User: A methionine sits partway along one helix of this target, a GAT domain-containing protein from Nepenthes gracilis, offering a long, flexible, oily side chain. What makes a better minibinder for the surface around it?

The target sequence is: MQASVGMPINALRRLDETTASEVESSSIESMRNVMDLLANMLQAIDPKNHMAVKDKVIVDLIDRCRANQTKLMQMLTTTVDEGLLALGLELNDALQCALDKHDAIRFVLSVGHAWML

The starting binder is: SKKKRVKIVKEFLKALRKVLGSVESKEEKLEILREALEEVKKIDPKSPAAKMIIRILKYMIRSLS

Modelled complex:
Amino acid sequence: MQASVGMPINALRRLDETTASEVESSSIESMRNVMDLLANMLQAIDPKNHMAVKDKVIVDLIDRCRANQTKLMQMLTTTVDEGLLALGLELNDALQCALDKHDAIRFVLSVGHAWML
Amino acid sequence: SKKKRVKIVKEFLKALRKVLGSVESKEEKLEILREALEEVKKIDPKSPAAKMIIRILKYMIRSLS
Repeated sequence: MQASVGMPINALRRLDETTASEVESSSIESMRNVMDLLANMLQAIDPKNHMAVKDKVIVDLIDRCRANQTKLMQMLTTTVDEGLLALGLELNDALQCALDKHDAIRFVLSVGHAWML
Repeated sequence: SKKKRVKIVKEFLKALRKVLGSVESKEEKLEILREALEEVKKIDPKSPAAKMIIRILKYMIRSLS
């Protein structure tokens, strides 16, 4: 009974799950691209240029990465796909690392700025 | 390792979803989440798996609040 009656419903359910997983995988890839751009820009910051970390592009990328981390948490809590979970956890580690690097640079520059008068 | 952490987080989420699914009200779900958060903090808050679980629990609490 369950095998015969449930086949069309199971097929529809699997199609929905596959489509959602593909959308979520594409979203993770997009988030990684934004994070990679931020990481590259942070790596290129000249420590003698006190305004570099406040650059409008860097600020925008930080805002996007923070928003992406929130979206990533939503995906991690709702997915049943082990592959997607593995990718998402790895991306979350990289996102946190990039955001922590930005925060550390801002802290150092803020302390230096305060002492310069 | 990265694979060990993924397995731990996966099993945690699987167990958590089962417990959350057993109650209907938002308030009951929040109590379960808050208790789980405090327990994870007591066991090993410094491990990479526990740190991720703590982040997930805080997100879920914020989302339901």

Model: We can compare each mutant with the reference, meaning the best design so far. Every structure and binding outcome here is a computer prediction, with no measurement behind it.

User: What happens with methionine in place of Arg5 and asparagine in place of Tyr59 on the binder?

Model: Computed binding goes down. The substitutions remove a charge from helix 1 and an aromatic ring from helix 3. Neither the starting binder nor this mutant has a reliable placement on the target, so contacts cannot explain the result.

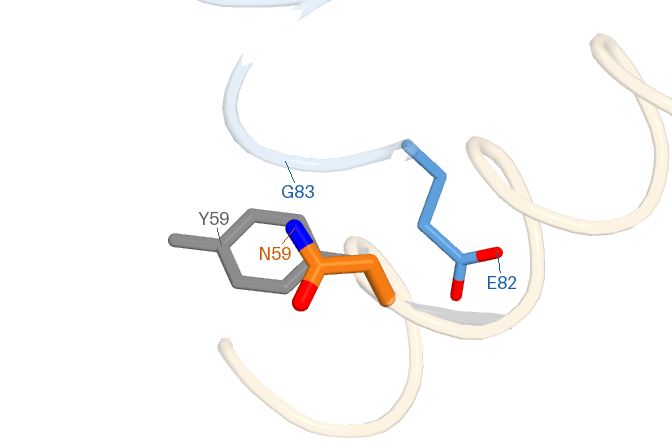
Asparagine in place of Tyr59 near target Glu82 and Gly83, with the old side chain gray, the new one orange and target residues blue. In every panel, a dashed line is a polar contact in that particular model; the text goes by what most predictions agree on, which may be fewer bonds.

User: And tryptophan in place of Val6, tyrosine in place of Lys10 and methionine in place of Tyr59?

Model: This is a poorer predicted binder. Helix 1 gains large rings that could cover nonpolar surface, but no dependable binding arrangement emerges.

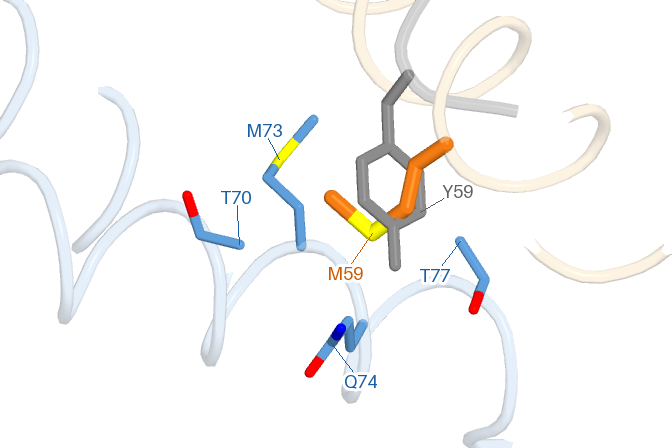
Methionine in place of Tyr59, with target Thr70, Met73, Gln74 and Thr77.

User: What about arginine in place of Lys2 with phenylalanine in place of Leu13?

Model: The pair is expected to hurt. Both helix 1 positions keep their character, one positive and one hydrophobic, and the binder's placement stays uncertain.

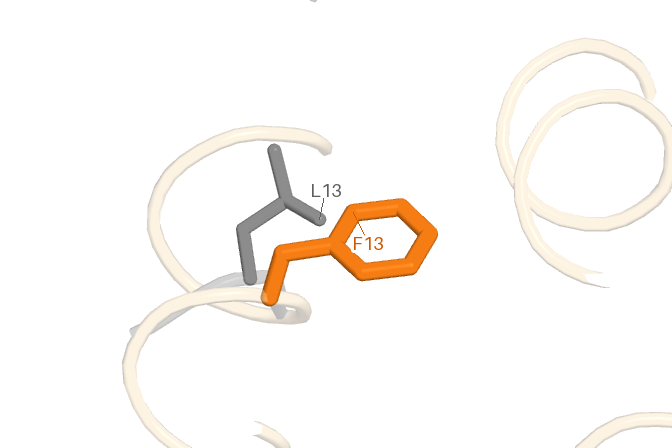
Phenylalanine in place of Leu13, with no target residue near enough to draw.

User: How does helix 3 take isoleucine in place of Met52 and glutamine in place of Tyr59?

Model: Predicted affinity is lower. A flexible side chain becomes branched and a ring becomes a polar amide, with no trustworthy interface to show which matters.

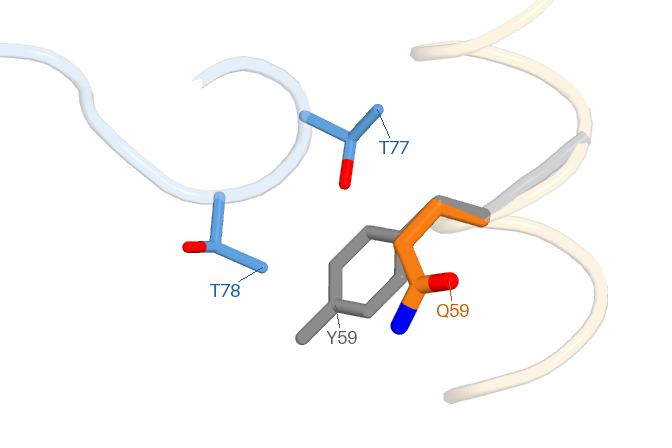
Glutamine in place of Tyr59, with target Thr77 and Thr78.

User: Suppose the mutant has glycine in place of Arg17 and phenylalanine in place of Tyr59.

Model: Computed binding falls. Glycine tends to loosen helices and could do so in helix 1, while phenylalanine merely drops a hydroxyl. With the pose unresolved, neither can be blamed individually.

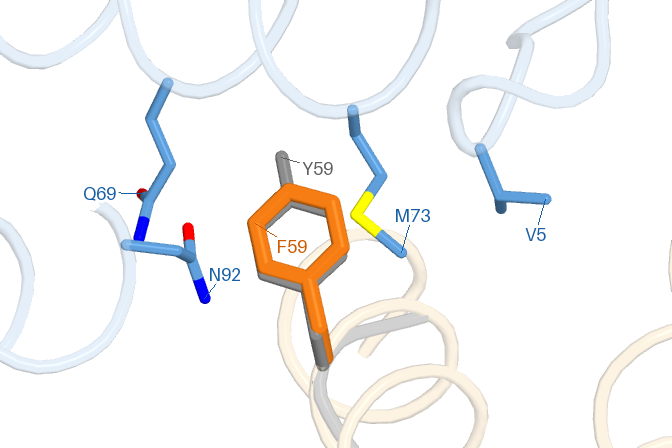
Phenylalanine in place of Tyr59, with target Gln69, Met73 and Asn92.

User: What of lysine in place of Arg5, methionine in place of Leu13 and histidine in place of Arg17?

Model: These helix 1 substitutions are expected to hurt. Histidine has less reach than arginine and is usually neutral, but the complex is too uncertain to identify any lost interaction.

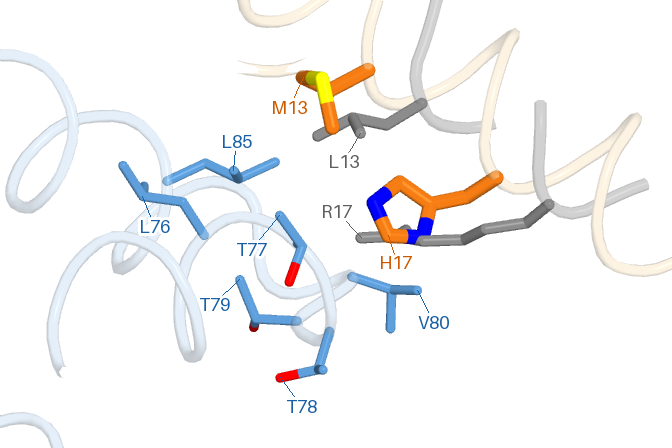
Histidine in place of Arg17 and methionine in place of Leu13, with target Leu76 through Val80 and Leu85.

User: How about methionine in place of Val6, tyrosine in place of Arg17 and phenylalanine in place of Met60?

Model: The mutant is a poorer predicted binder. Adding hydrophobic and aromatic groups to helices 1 and 3 produces no convincing fit.

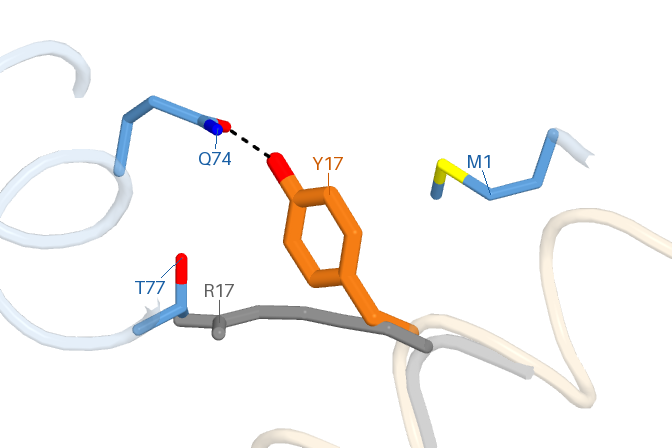
Tyrosine in place of Arg17, with target Met1, Gln74 and Thr77.

User: And glutamate in place of Arg5, methionine in place of Arg17 and valine in place of Ile56?

Model: Predicted affinity is lower. Helix 1 becomes less positive and a helix 3 side chain shrinks, but where the binder sits remains unclear.

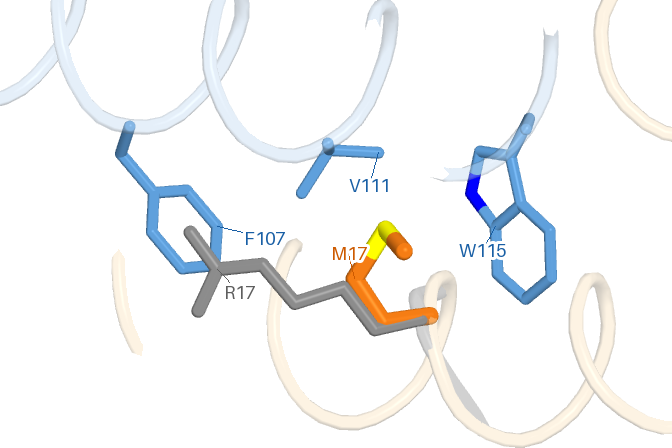
Methionine in place of Arg17, with target Phe107, Val111 and Trp115.

User: What does tyrosine in place of Met52 do alone?

Model: It is expected to hurt. The decline belongs to this swap of a pliable chain for a rigid ring on helix 3, though there are no reliable contacts to say why.

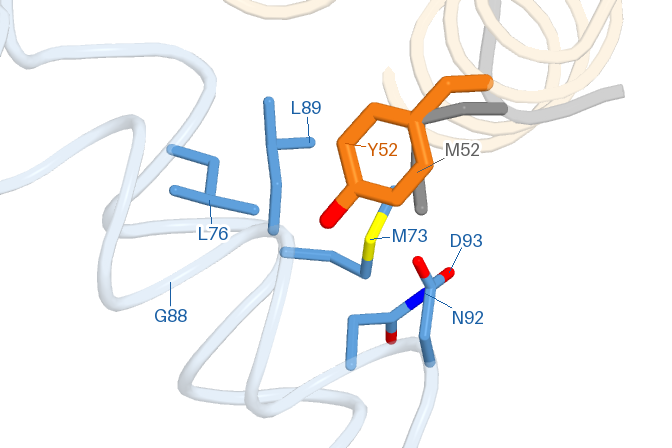
Tyrosine in place of Met52, with target Met73, Leu76, Leu89, Asn92 and Asp93.

User: What about lysine in place of Arg5 with valine in place of Leu13?

Model: Computed binding goes down, again without a settled pose. Valine suits helices less well than leucine, a possible cost for helix 1. The starting binder remains the reference.

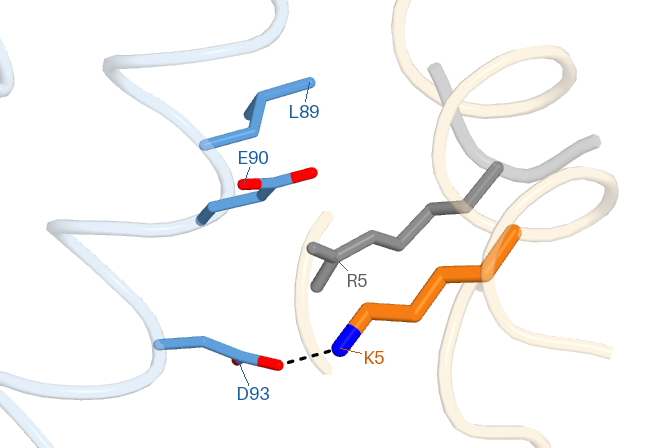
Lysine in place of Arg5, with target Leu89, Glu90 and Asp93.

User: How do leucine in place of Ile56 and phenylalanine in place of Tyr59 fare?

Model: Predicted affinity is higher, and this mutant becomes the reference. Helix 3 now has a credible position on the target. Binder Leu56 rests against target Met73, Leu76 and Thr77, while binder Phe59 lies against Met73 and Gln74.

Leucine branches farther from the backbone than isoleucine, and phenylalanine has no hydroxyl to satisfy when buried. Both plausibly suit the oily patch around Met73. Neither earns sole credit, and Phe59 also appeared in a poorer mutant alongside Gly17.

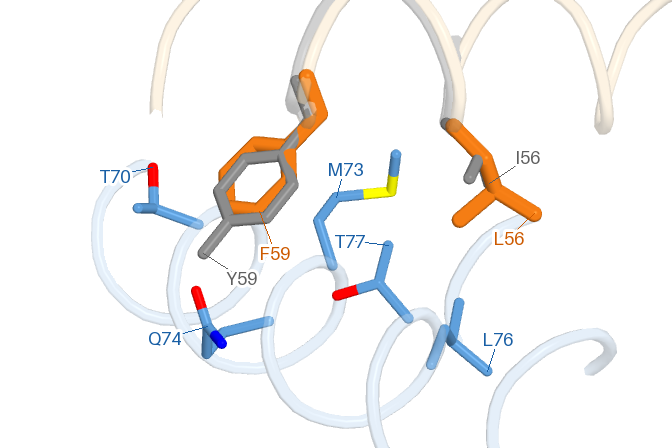
Leucine in place of Ile56 and phenylalanine in place of Tyr59, with target Thr70, Met73, Gln74, Leu76 and Thr77.

User: What happens with glutamine in place of Arg55?

Model: It is expected to help, and it joins the reference. On helix 3, the arginine only grazed target Met73, Asn92 and Gln96. Glutamine settles against Met73 and hydrogen-bonds to Asn92, while binder Phe59 gains contact with target Thr77. A shorter, neutral amide seems to fit this boundary between oily and polar surface better.

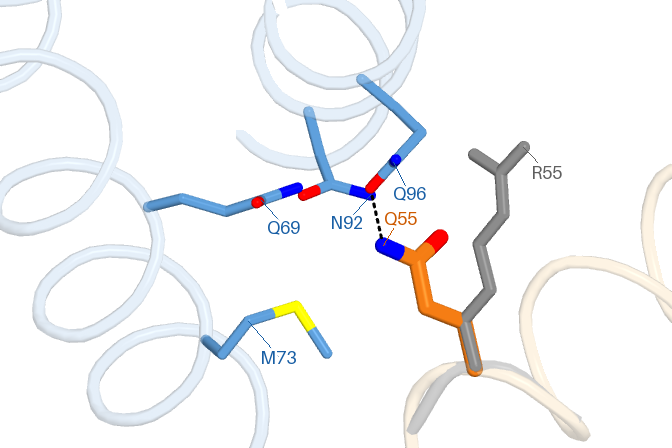
Glutamine in place of Arg55, with target Gln69, Met73, Asn92 and Gln96.

User: And tyrosine in place of Arg5 together with arginine in place of Pro48?

Model: Computed binding goes up, so both enter the reference. Binder Arg5 formed a salt bridge with target Asp93. Tyrosine hydrogen-bonds to that aspartate and also lays its ring against target Leu89. On helix 3, where proline made no lasting contact, Arg48 takes over the salt bridge.

The binder shifts, bringing its Met52 against target Asn92 and drawing Phe59 off Thr77. The gain may come from adding nonpolar contact while keeping Asp93 paired, but the substitutions' shares are unknown.

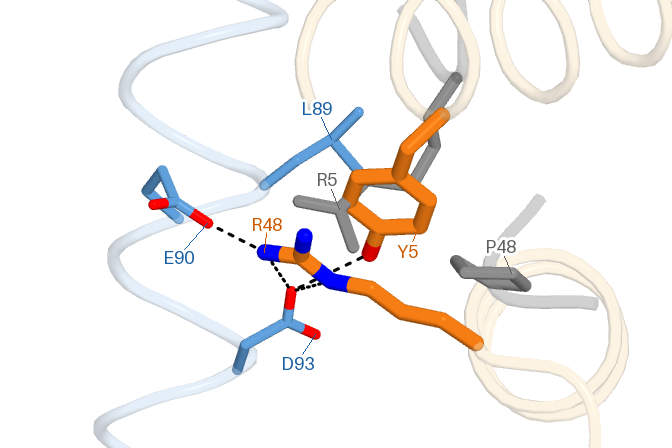
Tyrosine in place of Arg5 and arginine in place of Pro48, with target Leu89, Glu90 and Asp93.

User: What about leucine in place of Val6 and tyrosine in place of Gln55?

Model: Predicted affinity is much lower, and the pose is no longer reliable. In the reference, binder Val6 nestles against target Ala86 and Leu89, while Gln55 touches Met73 and by now hydrogen-bonds to both Asn92 and Gln96. Larger side chains may crowd either spot, and tyrosine cannot reproduce the amide's bonding pattern. The reference stays.

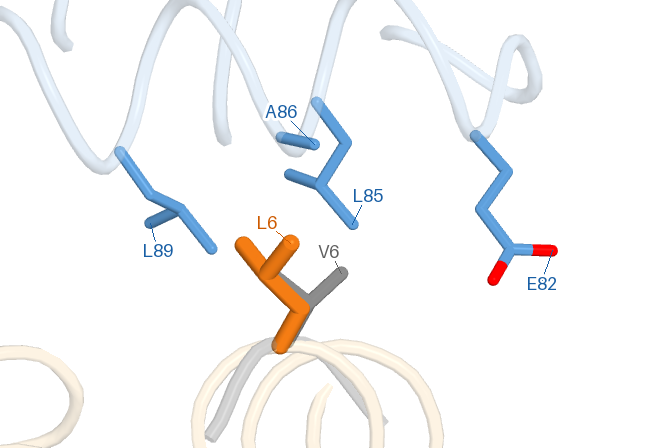
Leucine in place of Val6, overlaid on the reference pose with target Glu82, Leu85, Ala86 and Leu89.

User: Suppose we have glutamate in place of Leu13 and isoleucine in place of Leu56.

Model: That is a far poorer predicted binder, with no dependable placement. Binder Leu13 brushes target Leu76 and Leu85 in the reference, so glutamate would put a charge beside hydrophobic groups. Restoring isoleucine may also spoil the fit Leu56 has against target Met73 and Leu76. Either could be responsible.

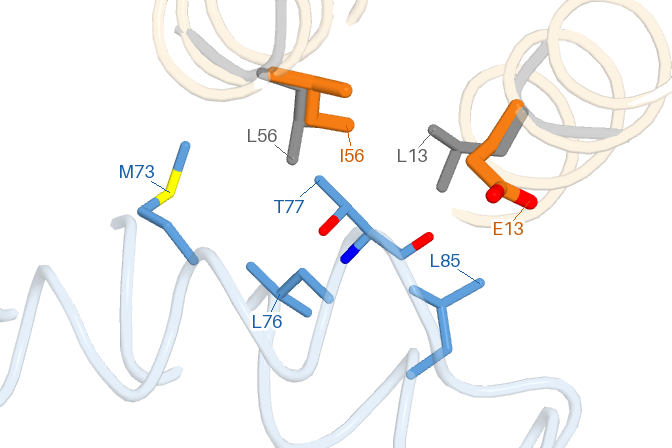
Glutamate in place of Leu13 and isoleucine in place of Leu56, overlaid on the reference pose with target Met73, Leu76, Thr77 and Leu85.

User: How about methionine in place of Arg17 and tryptophan in place of Phe59?

Model: Computed binding drops sharply. Binder Arg17 hydrogen-bonds to the backbone of target Thr77 and Thr79, where a helix gives way to a loop. Methionine leans on Thr77 but cannot supply those bonds. Tryptophan keeps the contacts with target Met73 and Gln74 and adds Thr77. Losing the backbone bonds is a plausible cause, although the bigger ring may carry its own cost.

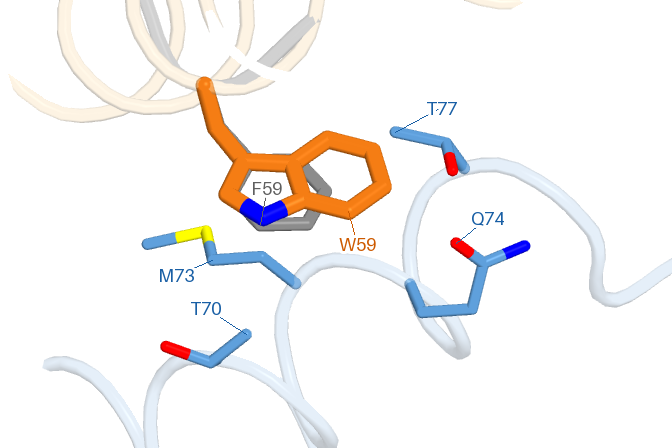
Tryptophan in place of Phe59, with target Thr70, Met73, Gln74 and Thr77.

User: What of lysine in place of Arg17 and alanine in place of Arg48?

Model: Together they are expected to hurt badly. Lysine keeps the bond to the target's Thr77 backbone but loses the one to Thr79, perhaps because its compact tip cannot span what arginine's broad one does. Alanine gives up the salt bridge to target Asp93. The two losses cannot be weighed separately.

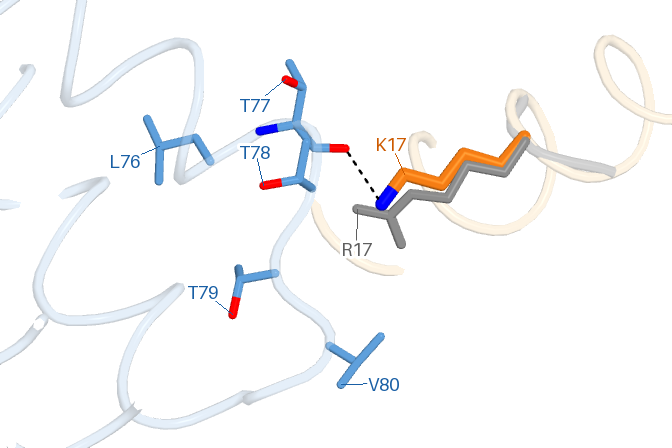
Lysine in place of Arg17, with target Leu76 through Val80.

User: And phenylalanine in place of Lys2, aspartate in place of Glu11 and glutamine in place of Ser63?

Model: This is a better predicted binder and becomes the reference. Near the start of helix 1, lysine hardly reached target Glu90, whereas Phe2 lies against both Ala86 and Glu90. Alanine's small side chain probably leaves room for the ring.

Binder position 11 has no persistent target contact with either acid, and Gln63 just skims target Gln74, where serine had no stable contact. The pose adjusts, returning binder Phe59 to target Thr77. Phe2 makes the clearest new contacts, but its contribution is not isolated.

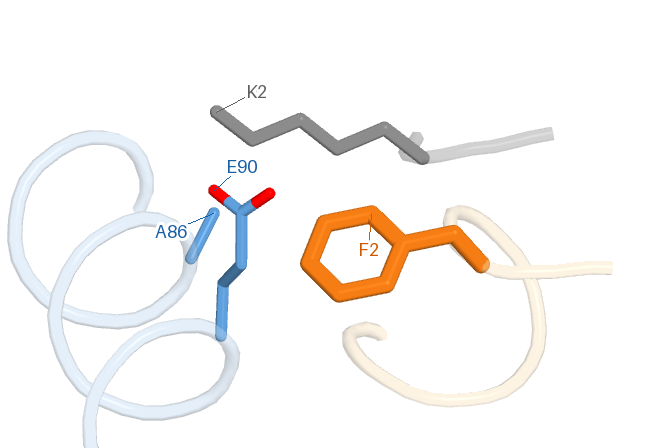
Phenylalanine in place of Lys2, with target Ala86 and Glu90.

User: What happens with threonine in place of Arg17 and methionine in place of Glu24?

Model: Predicted affinity is far lower, so the reference is unchanged. Threonine, probably too short, loses the bonds to the target's Thr77 and Thr79 backbone. Binder position 24, in a loop, has no regular target contact before or after. The binder moves so that its Leu13 meets target Thr77 and Leu85 while Leu56 leaves Leu76, and that new packing apparently fails to compensate.

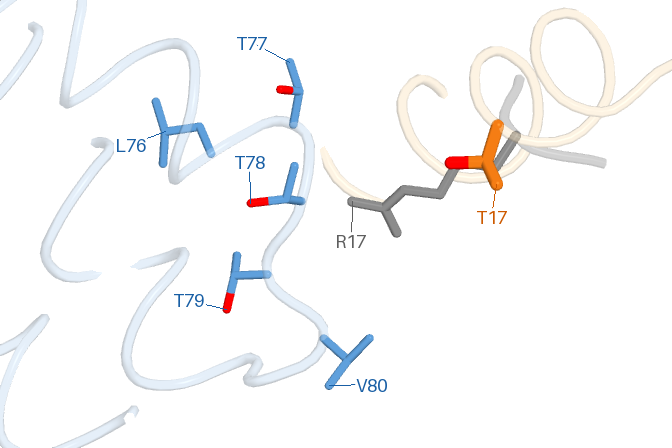
Threonine in place of Arg17, with target Leu76 through Val80.

User: Which design comes out best overall?

Model: The one combining Phe2, Tyr5, Asp11, Arg48, Gln55, Leu56, Phe59 and Gln63. It is a far better predicted binder than the start, with a confidently modelled interface.

Its sequence is: SFKKYVKIVKDFLKALRKVLGSVESKEEKLEILREALEEVKKIDPKSRAAKMIIQLLKFMIRQLS

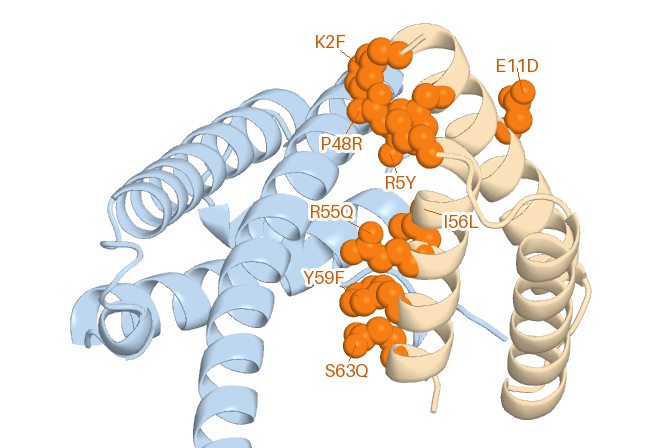
The final complex, with the target pale blue, the binder pale orange and side chains that differ from the start as orange spheres.

User: So what does this target want from a binder?

Model: The predictions favor hydrophobic packing bordered by well-placed polar groups. On binder helix 3, Met52, Leu56 and Phe59 surround target Met73, with Met60 against Thr77. On helix 1, Phe2, Tyr5, Val6 and Val9 cover the target's Ala86 and Leu89 patch.

Around the edges, they favor a neutral amide at binder position 55 for target Asn92 and Gln96, the one improvement traced to a single substitution. Binder Tyr5 and Arg48 engage target Asp93, Lys10 pairs with Glu82, and Arg17 reaches the backbone of Thr77 and Thr79.

Avoid replacing Arg17, since every mutant that does so is a poorer predicted binder, though each carries other substitutions too. With the same caveat, the predictions argue against extra bulk at binder positions 6, 55 and 59, a charge at 13, isoleucine at 56 and losing the arginine at 48.